# A minibinder against a Sporosarcina SpoOB domain

Our starting design is a helical minibinder of 79 residues, modelled against a SpoOB alpha-helical domain-containing protein from Sporosarcina. Every structure and outcome here is computed, and none has been confirmed by experiment.

The target sequence: MKEEQLTIAQALKFTRHDFLNDLQIILMNIDLGNTERAKKTILATTNKMKQHALLSSLSLPKTEIWLATFEWIHTSFDKLLTCHVKAPITNVSDDDLVSSLQKLIKQVENVLDPFSEYEAHFDILSVKEEWVIKLSVTGKLPKLEAKCSEDKNFTIEEQFKENLWTFTVRGR

The starting binder: SREEIIRLAARYYREFLRFGDDFDLDEDDLIDFFSELWDIDDDEDLFRAYLSSPLGRSYGPDARRYYRNFSRYFNEVRQ

A model of the two together, with the target as the first chain:
Amino acid sequence: MKEEQLTIAQALKFTRHDFLNDLQIILMNIDLGNTERAKKTILATTNKMKQHALLSSLSLPKTEIWLATFEWIHTSFDKLLTCHVKAPITNVSDDDLVSSLQKLIKQVENVLDPFSEYEAHFDILSVKEEWVIKLSVTGKLPKLEAKCSEDKNFTIEEQFKENLWTFTVRGR
Amino acid sequence: SREEIIRLAARYYREFLRFGDDFDLDEDDLIDFFSELWDIDDDEDLFRAYLSSPLGRSYGPDARRYYRNFSRYFNEVRQ
């Protein structure tokens, strides 16, 4: 399965654009007298950076890079990342995990409307002996039937509700 | 006023999102663009209008990637 990659120059450029986007929102809200909205943006940006910093604690560099660059590659999604990482993930191949996540997203994108915008929430838990990566997709979603699948050292459980799809990737 | 908000928004958008890339719209172009889109409330209608606009066209194949930055900003300034 082909991995989508960015060059280092591209990643720096997109990081710069996202950072400047946050700054222009903050500045506009200050100029409009909306200091509470400006503060909210500062706090949200700070939290986003904190969550991304926690990805390195997984000790899965390919999965980390894929998660960090996700919304620049999969432009139909706005990403939200929530991490509770107390231990590295050590009982799965980085290559196998990132490949499975890439395949999952490709299958999801194939049934989504390219003119709609979706949210992808990655909720990551990694503690000693357990890890879970939960992907929640919201937006204008078609109907699908739930199923469960297994791969080498982890399982993927799917749940399809109206306007919410959940994919739970769990170590065995 | 709306006109004053639009002028300020266009200036900041140009100043902060002009990155030495292929971005060649001036402030007046952005004022016209923001004015034309200001009353579009439906997200899909906004996206389609953005894609066909001079701004969306200026981003070329990156238009969808930068729409996220535009729409966050535009919705904030429209409040």

The binder's first helix lays Leu8, Tyr12 and Phe16 along a target helix carrying Leu20, Leu27 and Met28. Its third helix meets Phe115 in a target loop. Its fifth, rich in arginine and tyrosine, stretches from that loop past target Phe14, His17 and Asn21 to Arg37. We compare each step with the current lead, initially this design.

## Glu44Lys

The bottom line on Glu44Lys is that predicted binding is essentially unaffected. On the third helix, lysine turns a like-charge encounter with target Asp113 into a salt bridge and still touches Phe115. But it gives up glutamate's bridge to target Lys140, so the effects may cancel.

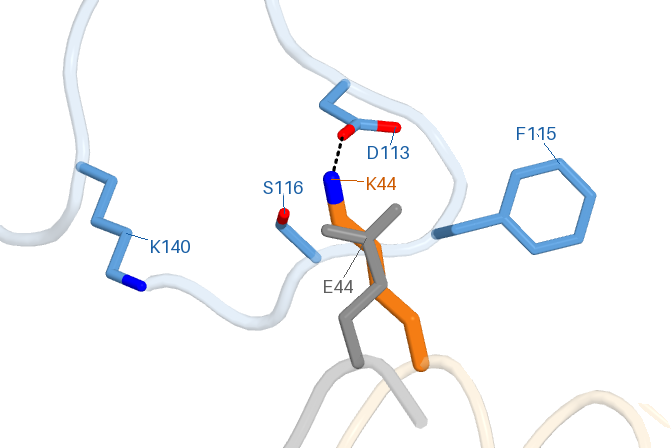
Glu44Lys near target Asp113, Phe115 and Lys140, with the old side chain gray, the new one orange and target residues blue. Only one of the repeated predictions is pictured each time, with dashes for its possible hydrogen bonds; the discussion ignores those that don't recur across predictions.

## Phe16Met/Phe47Trp

Given Phe16Met/Phe47Trp, the binder is expected to bind about as before. Flexible methionine keeps target Leu20 and trades Gln24 and Leu27 for His17 and Asn21. Tryptophan loses hold of target Phe115, but binder Arg64 now touches that ring, perhaps compensating.

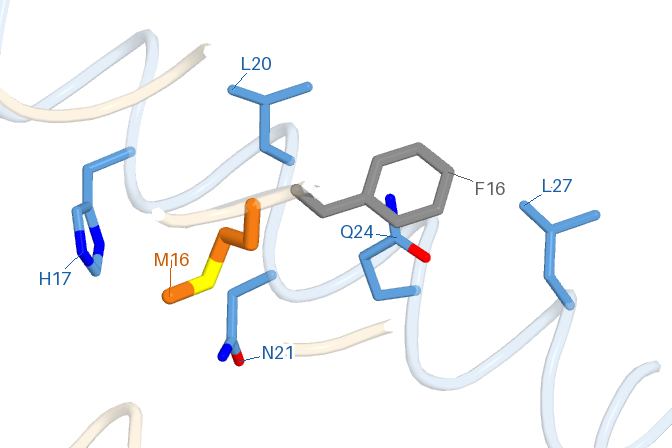
Phe16Met beside target His17, Leu20, Asn21, Gln24 and Leu27.

## Arg72Val/Glu76Lys

Once Arg72Val/Glu76Lys is made, the predicted interaction is severely undermined. On the fifth helix, valine loses arginine's hydrogen bond to target Asn21 and salt bridge to target Asp22. Lysine still rests on target Ile25 but loses glutamate's bonds to Asn29 and Arg37. Two complementary charge pairs vanish together, a plausible cause.

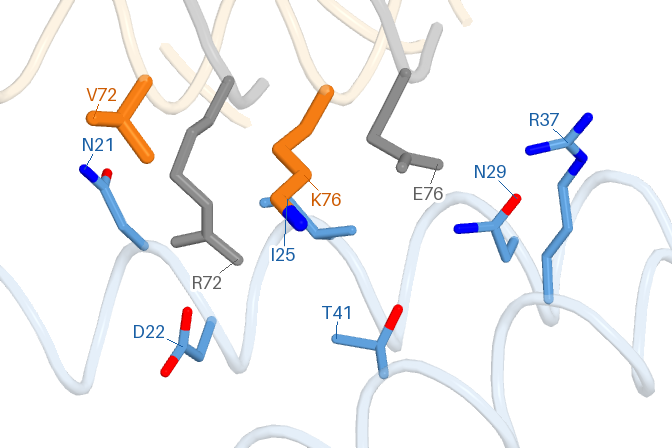
Arg72Val/Glu76Lys with target Asn21, Asp22, Ile25, Asn29 and Arg37.

## Leu17Ile/Arg68Glu

For Leu17Ile/Arg68Glu, the computed call is unfavorable. Binder position 17 makes no lasting target contact either way. Arg68 donates hydrogen bonds to the target backbone at Glu71 and Phe77, whereas glutamate loses these and sits near acidic Asp78 and Glu117. Repulsion is the likelier explanation.

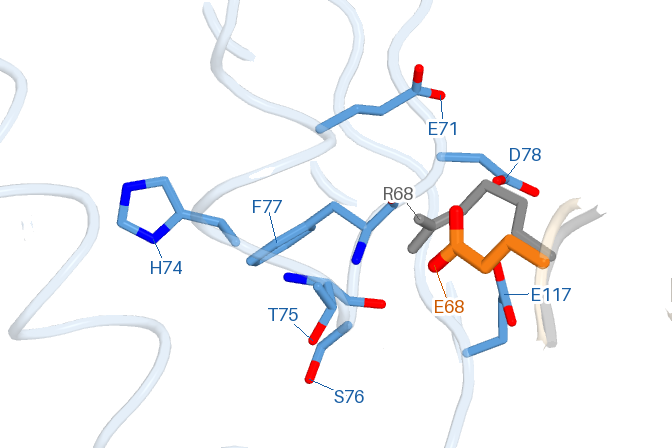
Arg68Glu among target Glu71, Phe77, Asp78 and Glu117.

## Gly20Ala/Asn69Tyr

Predicted binding after Gly20Ala/Asn69Tyr is better than that of the current lead. Alanine's methyl group reaches target His17, which glycine did not. Tyrosine gives up a side-chain hydrogen bond to target Asn21, keeps one to Asp18, and spreads its ring over both and His17. Binder Asp22 also engages that histidine. Fuller coverage of this patch probably helps, though we cannot divide the credit. Both changes are carried forward.

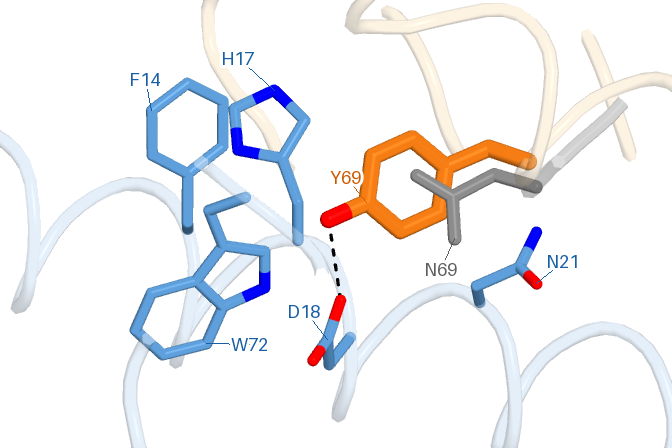
Asn69Tyr against target His17, Asp18 and Asn21.

## Arg65Lys/Glu76His

With Arg65Lys/Glu76His, the upshot is poorer predicted binding. Lysine only grazes target Phe14 and Thr75 and loses arginine's hydrogen bond to the Trp72 backbone. Histidine still hydrogen-bonds to target Asn29 and Arg37, but the salt bridge is gone. Either loss could matter.

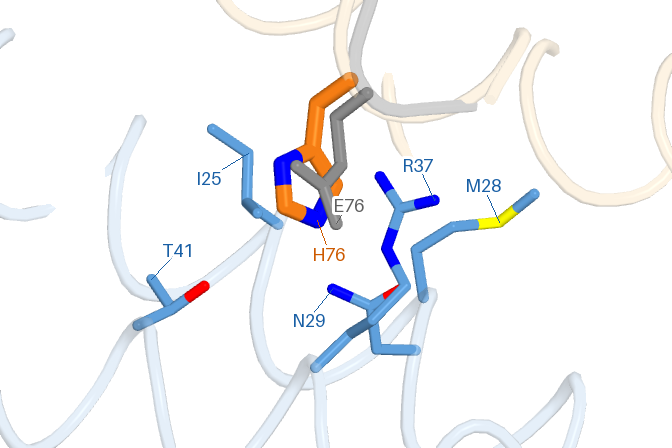
Glu76His near target Ile25, Asn29 and Arg37.

## Tyr12Arg

If we give the binder Tyr12Arg, it is predicted to bind better. On the first helix, tyrosine lies against target Leu27 and Met28 and hydrogen-bonds to Asp31. Arginine's long stem preserves that packing while its charged tip makes a salt bridge to Asp31, which seems to suit a greasy patch with an acidic rim. Arg12 joins the current lead.

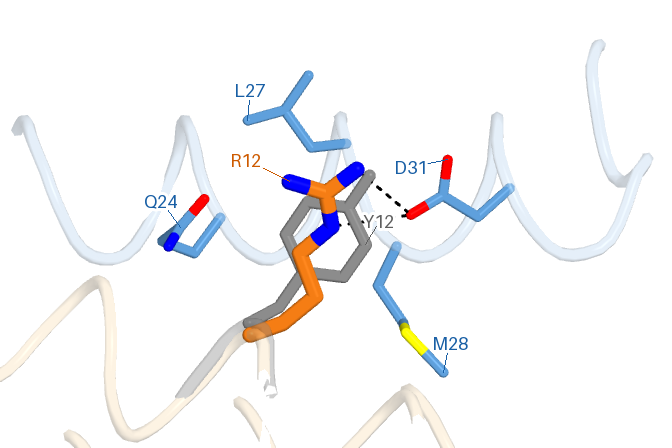
Tyr12Arg beside target Leu27, Met28 and Asp31.

## Ile5Val/Asp62Glu

Once Ile5Val/Asp62Glu is made, the modelled interaction is roughly preserved. Valine, one carbon smaller, still reaches target Leu32, and neither acid at binder position 62 holds a target contact. The current lead stands.

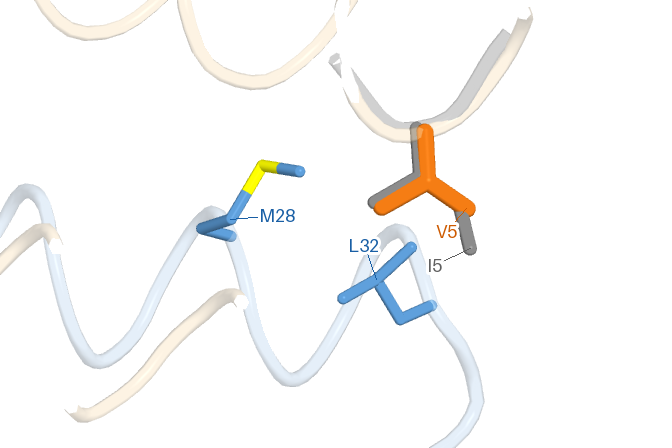
Ile5Val near target Met28 and Leu32.

## Ile5Val/Arg12Tyr

The prediction for Ile5Val/Arg12Tyr is unfavorable. Valine keeps target Leu32, but tyrosine reduces the Asp31 salt bridge to a hydrogen bond, and binder Leu8, Ala9 and Tyr73 lose target Met28. Since we have just seen valine tolerated, suspicion falls on the tyrosine.

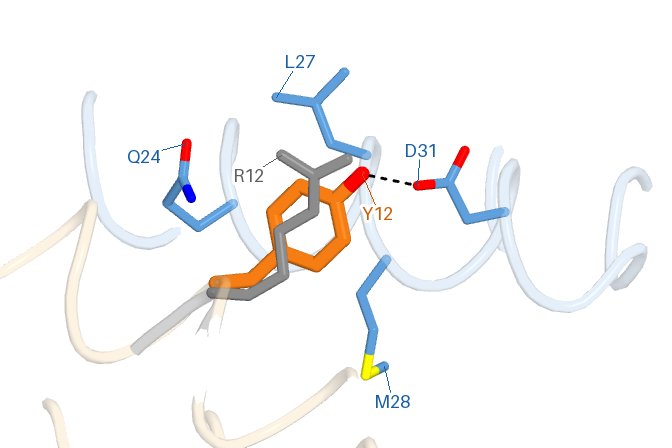
Arg12Tyr with target Leu27, Met28 and Asp31.

## Arg65Thr

Binding after Arg65Thr is expected to be worse than the current lead's. Arginine bridges to target Glu4, lies against Phe14 and Thr75, and hydrogen-bonds to the Trp72 backbone. Short threonine retains only Phe14. This lone change suggests the site needs arginine's reach and its hydrogen-bonding tip.

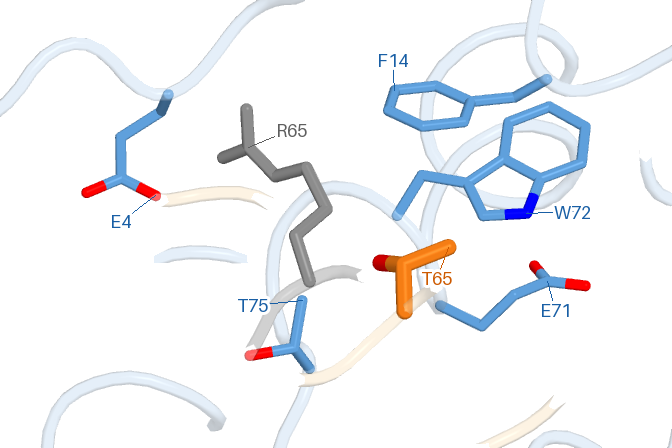
Arg65Thr among target Glu4, Phe14, Trp72 and Thr75.

## Arg12Tyr/Tyr67Arg

Arg12Tyr/Tyr67Arg comes down to poorer predicted binding. The new Arg67 adds a salt bridge to target Glu117 and a hydrogen bond to the Phe115 backbone. Tyr12, however, again forfeits the bridge to target Asp31, and the first helix loses some packing on Met28. Any benefit at 67 is apparently outweighed.

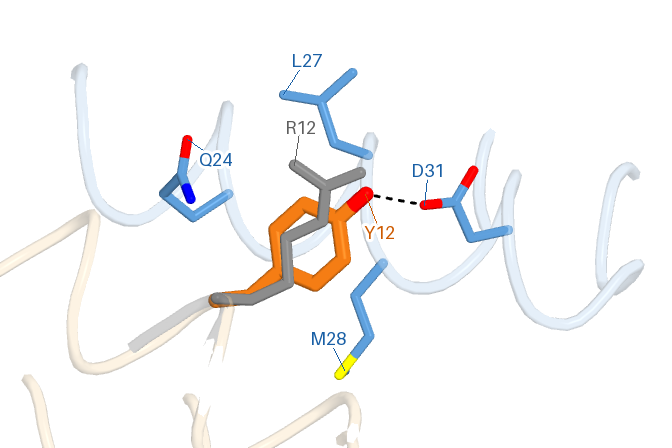
Arg12Tyr alongside target Gln24, Leu27, Met28 and Asp31.

## Tyr66Met/Arg72Tyr

Given Tyr66Met/Arg72Tyr, the binder is predicted to bind worse. Tyr66 hydrogen-bonds to target Lys13 and covers Phe14 and His17, while methionine merely brushes His17. Arg72, which in the current lead pairs with target Glu71 near Lys48, gives way to a ring on Ile25. That new packing seems too little to repay both losses.

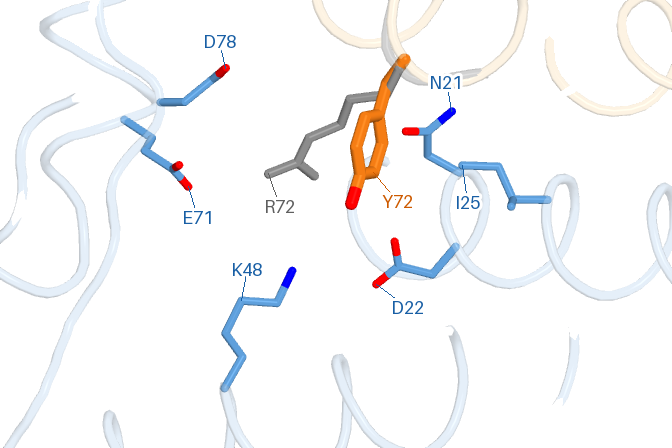
Arg72Tyr near target Ile25, Lys48 and Glu71.

## Arg68Tyr/Ser71Tyr

Once Arg68Tyr/Ser71Tyr is made, the computed interaction weakens. Arg68 loses its salt bridges to target Asp18 and Glu71, and Ser71 its hydrogen bond to target Glu117. The rings simply rest against target Asp78 and Glu117, probably a poor exchange on so acidic a surface.

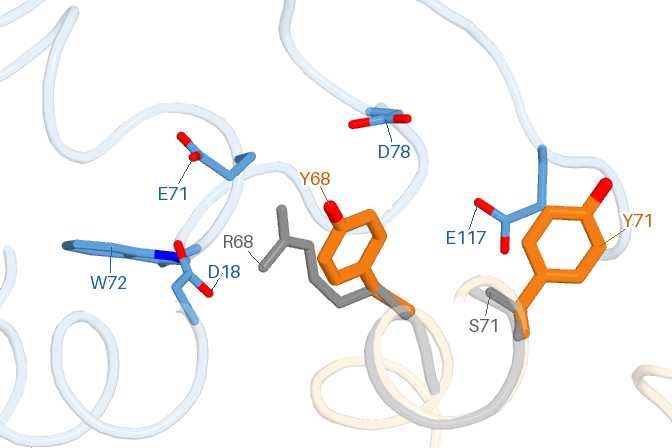
Arg68Tyr/Ser71Tyr with target Asp18, Glu71, Asp78 and Glu117.

## Ile5Val

For Ile5Val alone, the computed call is neutral. Both branched side chains touch target Leu32, so the extra carbon appears dispensable. This also points to Arg12Tyr as the cause of the loss when those two were paired.

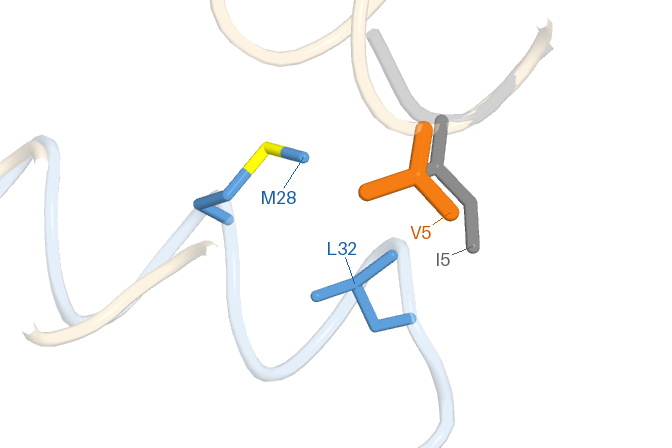
Ile5Val beside target Met28 and Leu32.

## Asp22His/Glu44Trp

Predicted binding after Asp22His/Glu44Trp is far worse than the current lead's. In the binder's loop, histidine abandons aspartate's hydrogen bond and packing with target His17. Tryptophan removes the like charge near target Asp113 and still touches Phe115, but binder Arg48 loses that ring. These contacts do not fully explain so large a drop.

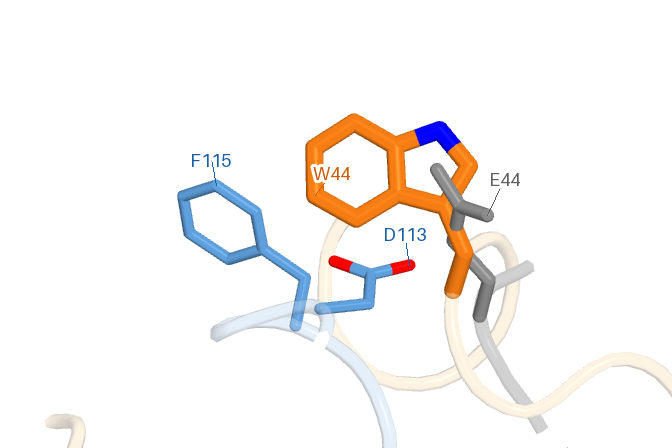
Glu44Trp near target Asp113 and Phe115.

## Glu15Leu/Asp22Gln

The verdict on Glu15Leu/Asp22Gln is poorer predicted binding. Glu15 only skims target Gln24, and leucine finds no partner. Glutamine keeps the hydrogen bond to target His17 without aspartate's packing, while binder Tyr66 loses target Lys13 and Phe14. The short acid may fit this patch better, though the change is not isolated.

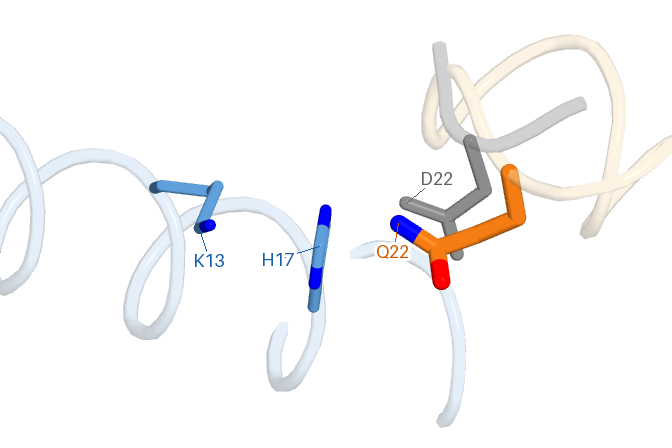
Asp22Gln with target Lys13 and His17.

## Ala20Asp/Tyr67Phe

If the binder receives Ala20Asp/Tyr67Phe, weaker binding is expected. Aspartate gains a salt bridge to target Arg16 and a hydrogen bond to His17, but binder Asp22 loses its own bond to that histidine, so the two acids may compete. Phenylalanine, lacking tyrosine's hydroxyl, loses contact with target Glu117.

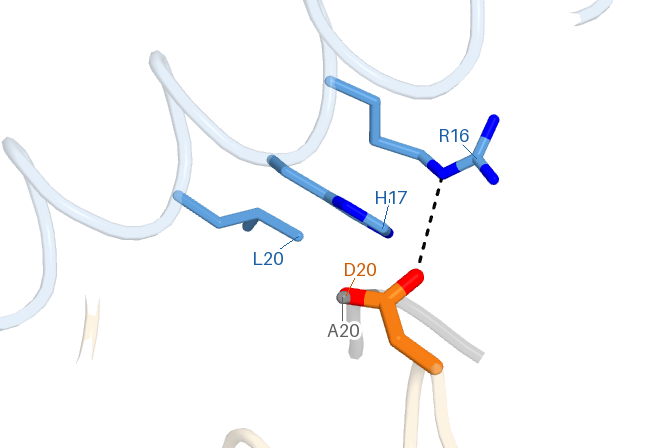
Ala20Asp beside target Arg16, His17 and Leu20.

## Phe47Leu

Once Phe47Leu is made, the predicted interaction holds about steady. Leucine packs against target Phe115 as phenylalanine does, suggesting that this contact needs no aromatic partner. The current lead stays.

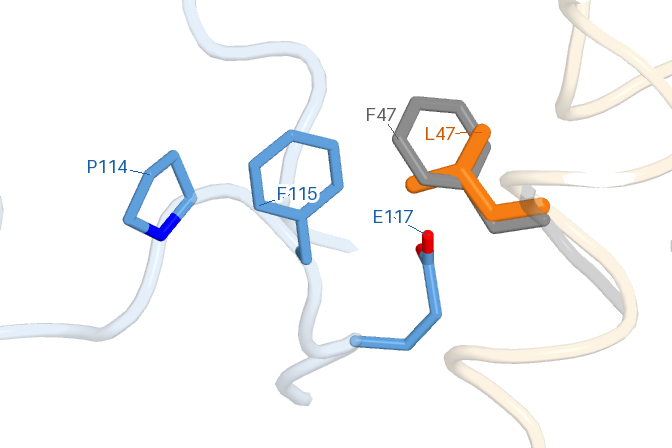
Phe47Leu near target Pro114, Phe115 and Glu117.

## The resulting design

The best design overall carries Tyr12Arg/Gly20Ala/Asn69Tyr. It is predicted to bind far better than the start, with a confidently modelled interface.

Its sequence: SREEIIRLAARRYREFLRFADDFDLDEDDLIDFFSELWDIDDDEDLFRAYLSSPLGRSYGPDARRYYRYFSRYFNEVRQ

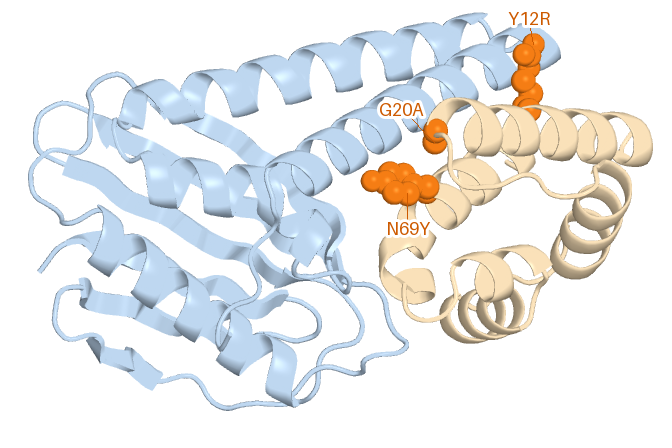
The whole final complex, with the target pale blue, the binder pale orange and the side chains that differ from the start as orange spheres.

## What this target wants

The predictions favor a binder that covers the target helix from Phe14 to Leu32 while pairing with the charges around it. The clearest cases, each tested alone, are binder Arg12, which combines packing with a salt bridge to target Asp31, and Arg65, which reaches target Glu4 and the Trp72 backbone.

Paired changes give less certain support to the rest. Around target His17, the predictions favor small Ala20, acidic Asp22 and the rings of Tyr66 and Tyr69. Along the binder's fifth helix, they favor arginines at 68 and 72 facing target acids, and Glu76 facing target Arg37. There is latitude at binder positions 5 and 47, where smaller hydrophobic side chains suffice, and at 44, which accepts either charge.

What they discourage is shortening Arg65, placing an acid at 68, or trading salt bridges for aromatic bulk. And a new salt bridge is no guarantee of better predicted binding, so always ask what it displaces.